Designing an antibody Fv against a Shewanella PilZ domain-containing protein

Target sequence: MGDDNVESFKERRTSLRVDLESEEVRLGWQDKDEQLRTDTATCVDLSRKGLLFEYRQPFPQGALVEVTFNSGSDAQNTVKGQVCRCTESQTGYRIALQLF

Starting Fv, numbered sequentially along each chain: VH: DVQLQESGPSLVKPSQTLSLTCSVTGDSITNNAWSWIRKFPGNRLEYMGYVANGDGAYYNPSLKSRISITRDTSKNQYYLDLNSVTTEDTATYYCANIFGQYWGQGTLVTVSA VL: DIVLTQSPATLSVTPGNSVSLSCRASQSIEYKLHWYQQKSHESPRLLIKYASERESGIPSRFRGRGRGTRFRLSINSVETEDFGMYFCQQDASAHFTFGGGTKLEIK

Computed backbone of the complex, before any changes:
């Protein structure tokens, strides 16, 4: 059972900066019909207060979105935020979250 | 370093409006979503609702006709207004962020004639 | 409403022994289940988020597992500071709800 507290959830936000460009993440959200939705997306950038990801569909401003890094591993970490910006890109949309 | 503190009356008469303030220090309230939760006698917790930037507000359906949660970013405070209270609204009221990472100490509000 | 049913209502344990607390959801909430501890005269304290992710500062003796409708919080080698109330909470729907709680008390 290793030393869980050395690799604890405390380090998740800080360590996520080091290795996040083009990282696949799991999204979770509720659609307009209150149905749980899960899909994968590409994390483009992460900072202490914000996360930018690319996805094939838009999100409305103000929507609550969960983002899970390292899904299925001991290093799994989920953050939640609110969409503050959504812009079109050539392959879909870039969505900015303000992280809680 | 984020700290929340509830303030408001400890005694409210039936049919009046219960008004509480949560003061937030250590961060701007625009950086989170903020909730009210209450604990009834007998240890039952009830989520009352939350407020976020823009259109992110939510109210518990059982309270929807009586509840309002608002905020004032210039004072870094958010508020609970619960109309038409009865003795069944007697509880300890907590403010907290939506993820439950930060909680106020709680304030007991008694509704009594 | 998504109803969370916690069992047992009360769990008596001798310090040093291990326990498992149950939370069952009335419909699938996937992994959107969180665990709180509340000791007497204190505010709730988040222990586990998203079924299994320990919050910063929470001892490794606390472990969560589950997905869908059945969830458990395990406490290995219960310590005296662990006695108190434990609540599960879901945010899978806009209407967040709590379970009724499990009281962990000294045997």

All structures and binding changes here are computational predictions, not experimental observations.

1. Problem: What does N to D at VH position 31, in CDR-H1, do to the starting template? Solution: Predicted binding is unchanged. D31 keeps the hydrogen bond that N31 makes to target Q98 and adds a salt bridge with target K49. The cost of stripping water from the charges may offset that gain. The template stays.

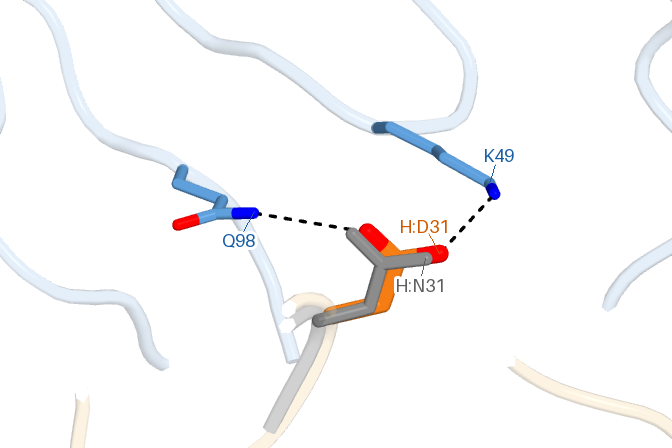
N to D at VH 31 beside target K49 and Q98, with the old side chain gray, the new one orange and target residues blue. Each close-up shows one of several predicted models, with close polar atoms joined by dashes; the description keeps to bonds found in a majority of the models.

2. Problem: How does F to V at VH position 99, in CDR-H3, fare? Solution: It comes out ahead in the prediction and becomes the template. F99 rests against target K80, while V99 reaches both K80 and target F100. The pose shifts: VH T30 moves its backbone hydrogen bond from target Q98 to Q82, and VH A33 leaves F100. The smaller hydrophobic side chain may let the loop settle more comfortably.

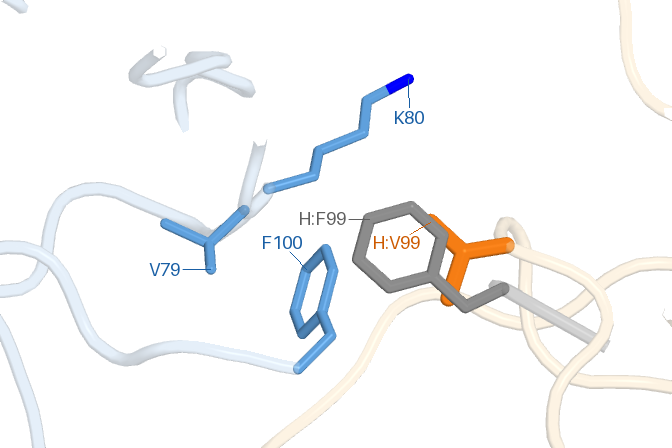
F to V at VH 99, with target V79, K80 and F100.

3. Problem: On this template, what follows from N to D at VH position 31? Solution: Predicted binding again holds level, and N31 stays. Both residues hydrogen-bond to target Q98 and lie against it, and this time no salt bridge forms. Amide and carboxylate appear interchangeable here.

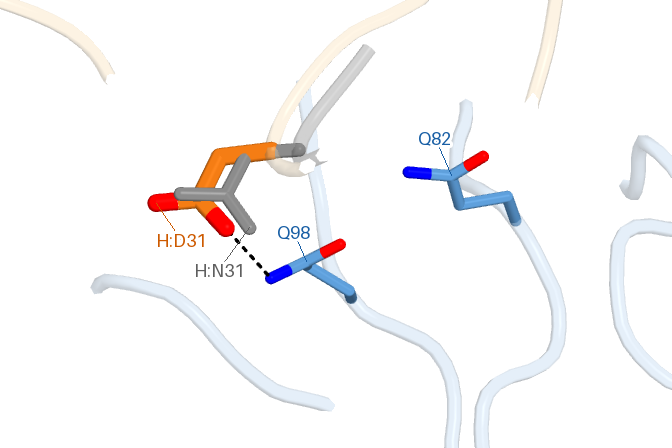
N to D at VH 31, with target Q82 and Q98.

4. Problem: What happens with Y to N at VL position 31 (CDR-L1) plus E to D at VL position 53 (CDR-L2)? Solution: The variant is predicted to bind more weakly and is dropped. E53 hydrogen-bonds to target Q76 and T78, including the T78 backbone, whereas D53 only grazes target N77 and T78 in a shifted pose. Position 31 makes only marginal contact, with target R26 before and Q76 and T78 after. Aspartate is plausibly too short to keep the bonds, though neither mutation is tested alone.

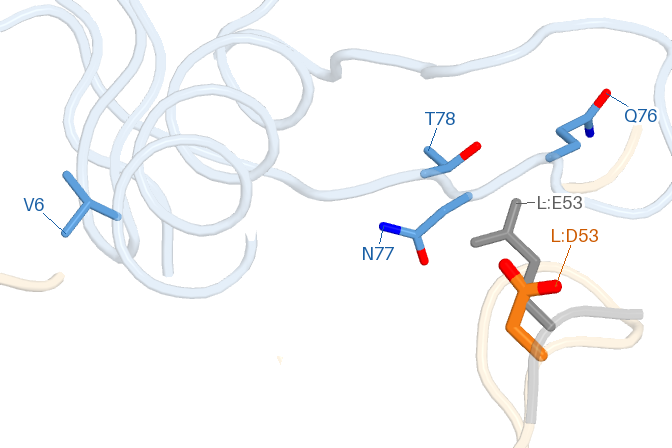
E to D at VL 53, with target V6, Q76, N77 and T78.

5. Problem: What is the effect of N to L at VH position 53 (CDR-H2) with E to V at VL position 55 (CDR-L2)? Solution: Predicted binding is improved, and both mutations enter the template. N53 hydrogen-bonds to target Q82. L53 bonds to Q82 through its backbone and lays its side chain against target Q61, Q82 and C84. Nearby, VH A33 returns to target F100 and the VH N32 backbone bonds to Q82. VL 55 has no lasting contact either way. Leucine's added packing is a likely explanation, but the credit belongs to the pair.

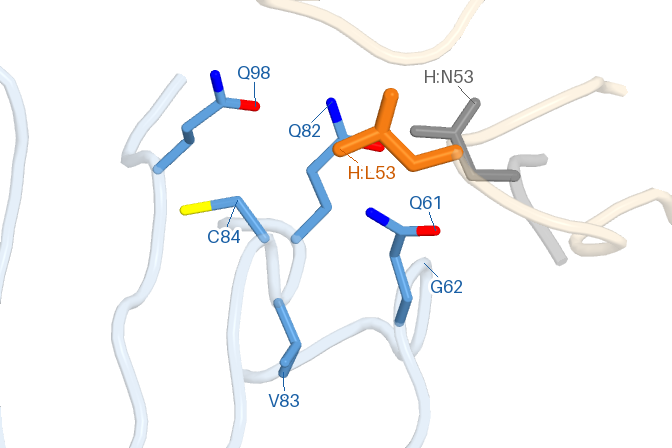
N to L at VH 53, with target Q61, G62, Q82, V83, C84 and Q98.

6. Problem: How does N to D at VH position 32, in CDR-H1, affect binding? Solution: It comes out far behind in the prediction and is discarded. N32 sits against target F100 and bonds to target Q82 through its backbone. D32 holds no stable contact, and the Fv adopts a different pose. A negative charge may be hard to bury beside the F100 ring.

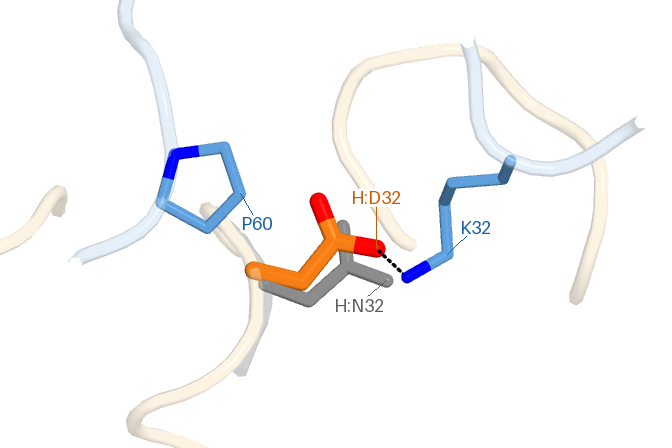
N to D at VH 32, with target K32 and P60 and the old binder laid onto the new pose.

7. Problem: What does A to Y at VL position 94, in CDR-L3, bring? Solution: Predicted binding is about the same, so A94 remains. Y94 preserves alanine's backbone hydrogen bond to target Q30, packs against that residue and also bonds to its backbone. VL Y31 gains a hydrogen bond to target R26. These extra contacts do not explain the flat result.

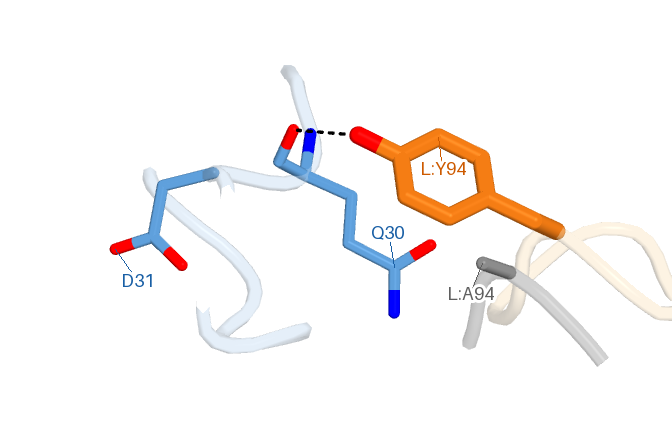
A to Y at VL 94, with target Q30 and D31.

8. Problem: And A to F at VL position 92, in the same loop? Solution: The prediction hardly moves, and the template is kept. A92 only brushes target Q30 and L36. F92 packs against L36, but VL A94 loses its backbone bond to Q30, so the hydrophobic gain and polar loss may cancel.

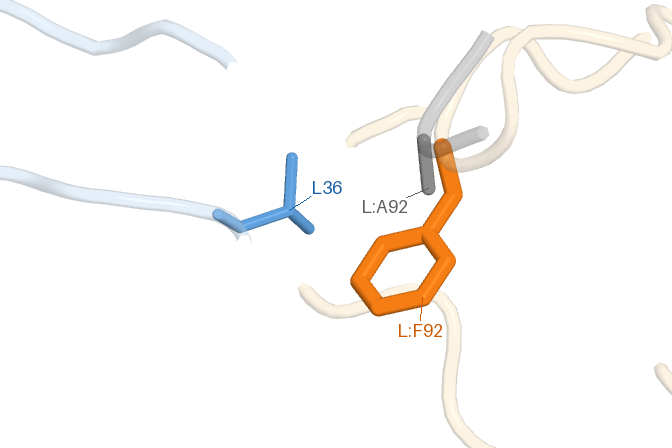
A to F at VL 92, with target L36.

9. Problem: What results from G to N at VH position 54 (CDR-H2) with Y to K at VL position 50 (CDR-L2)? Solution: Predicted binding is greatly reduced, and both are dropped. In the template, G54 skims target Q61, while Y50 hydrogen-bonds to target E66 and lies against E66 and T78. The variant has no reliable pose, so its contacts are unknown. Lysine could pair with E66, but it lacks the ring and adds positive charge near target K80. That may matter, although the two mutations cannot be separated.

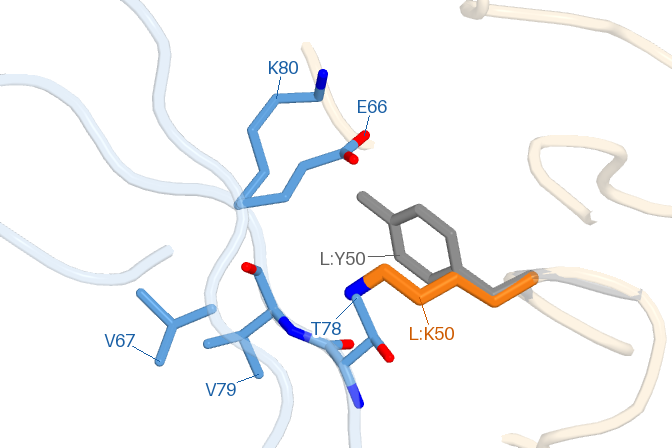
Y to K at VL 50, with target E66, V67, T78, V79 and K80 and the variant laid onto the earlier design's pose.

10. Problem: How do Y to W at VL position 50 and S to M at VL position 56, both in CDR-L2, perform? Solution: Together they are predicted to impair binding, and the template stands. W50 keeps tyrosine's contacts with target E66 and T78 and extends to target V79 and K80. Neither S56 nor M56 engages the target steadily. The contacts do not account for the loss, and either mutation could be responsible.

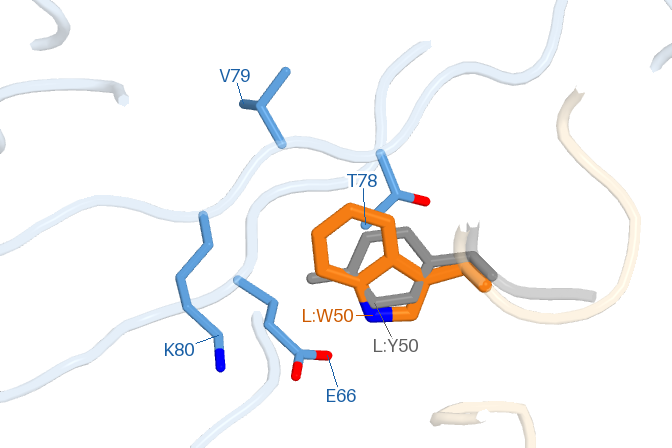
Y to W at VL 50, with target E66, T78, V79 and K80.

11. Problem: What about A to T at VL position 94? Solution: Predicted binding is unchanged, and alanine is retained. Alanine, threonine and tyrosine all make the same backbone hydrogen bond to target Q30, which suggests that the side chain matters little here.

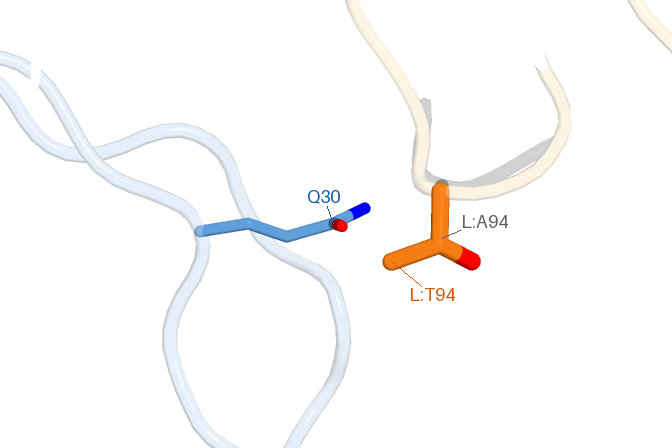
A to T at VL 94, with target Q30.

12. Problem: What does G to D at VH position 54 do? Solution: The variant is predicted to bind more tightly and becomes the template. G54 is in faint contact with target Q61, and D54 has no persistent partner. The pose shifts, bringing VH L53 against target Q98, VL K32 against target E66 and VL A92 against target L36. VH N31 and N32 lose their hydrogen bonds to target Q98 and Q82, and VH Y50 loosens from target L64. With no direct contact to explain it, the gain may come from altered loop shape or charge.

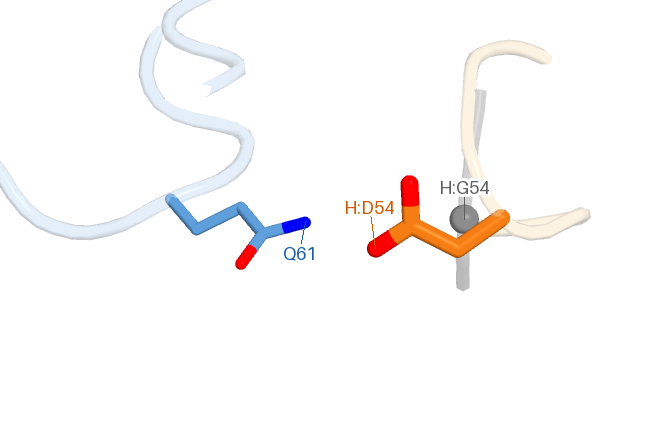
G to D at VH 54, with target Q61 and the old binder laid onto the new pose.

13. Problem: What follows from N to V at VH position 32 with D to A at VL position 91 (CDR-L3)? Solution: The pair falls far behind in the prediction and is not kept. N32 contacts target F100, and D91 forms a salt bridge with target K80 despite lying near the like-charged target E66. No dependable pose emerges for the variant. Alanine cannot make that bridge, and position 32 has already proved sensitive, so either mutation could contribute.

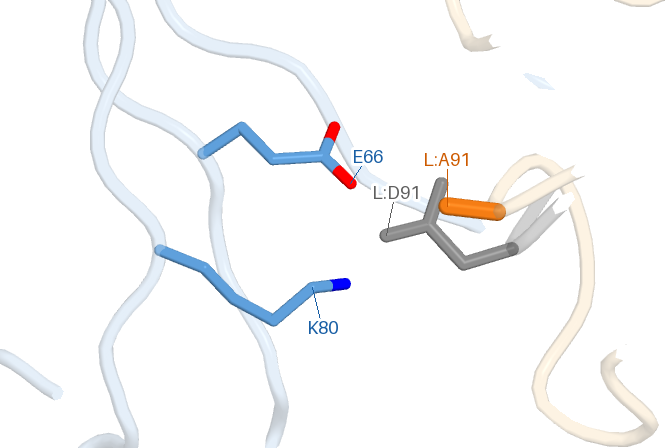
D to A at VL 91, with target E66 and K80 and the variant laid onto the earlier design's pose.

14. Problem: How does Y to F at VH position 50 (CDR-H2) with S to N at VL position 52 (CDR-L2) compare? Solution: Predicted binding stays level, and so the template is unaltered. F50 packs against target L64, which Y50 only grazes, and VH D54 gains a hydrogen bond to target Q82. S52 and N52 both just reach target Q76. The tyrosine hydroxyl seems dispensable, at least in this pairing.

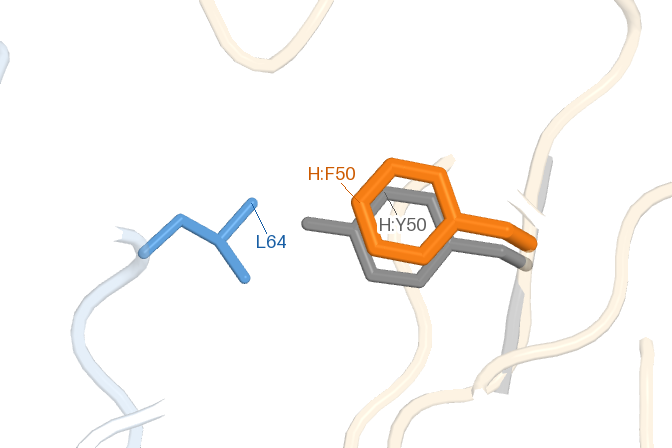
Y to F at VH 50, with target L64.

15. Problem: What does D to F at VL position 91 do? Solution: Predicted binding is sharply reduced, and D91 stays. The salt bridge with target K80 disappears, and F91 lies against target G62 and Q82 in a different pose. Together with the alanine-containing variant, this suggests that the bridge helps anchor the Fv and outweighs any repulsion from target E66.

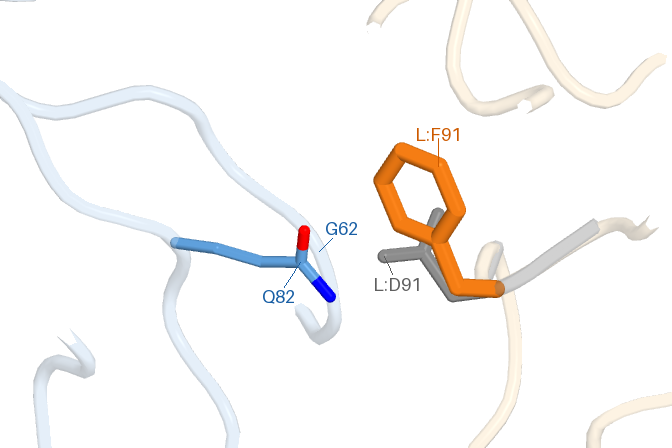
D to F at VL 91, with target G62 and Q82 and the old binder laid onto the new pose.

The best design is variant 12, which carries N to L at VH 53, G to D at VH 54, F to V at VH 99 and E to V at VL 55. Its interface is modelled with confidence, and it is predicted to bind far more tightly than the start.

Final Fv: VH: DVQLQESGPSLVKPSQTLSLTCSVTGDSITNNAWSWIRKFPGNRLEYMGYVALDDGAYYNPSLKSRISITRDTSKNQYYLDLNSVTTEDTATYYCANIVGQYWGQGTLVTVSA VL: DIVLTQSPATLSVTPGNSVSLSCRASQSIEYKLHWYQQKSHESPRLLIKYASERVSGIPSRFRGRGRGTRFRLSINSVETEDFGMYFCQQDASAHFTFGGGTKLEIK

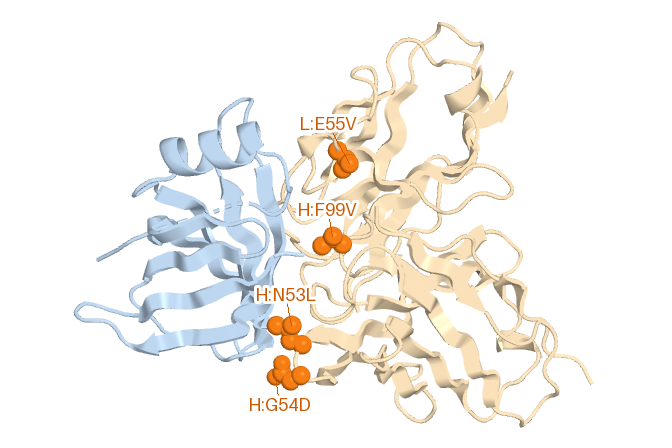
The final complex, with the target pale blue, the binder pale orange and side chains that differ from the start as orange spheres.

For this target, the predictions favor uncharged side chains around target F100, supplied by VH N32, A33, I98 and V99, with valine preferred to phenylalanine at 99. They favor aspartate over glycine at VH 54 and, as part of a paired change, leucine at VH 53 against target Q82 and Q98.

The favored VL face is polar: D91 pairs with target K80, K32 pairs with target E66, Y50 lies against target E66 and T78, and the long acidic E53 bonds to target Q76 and T78. VH 31 and VL 92 and 94 accept the substitutions tried without predicted gain.

The predictions argue most clearly against aspartate at VH 32 and giving up the acid at VL 91. Shortening VL E53 and replacing VL Y50 also look unfavorable, though both are seen only alongside another mutation.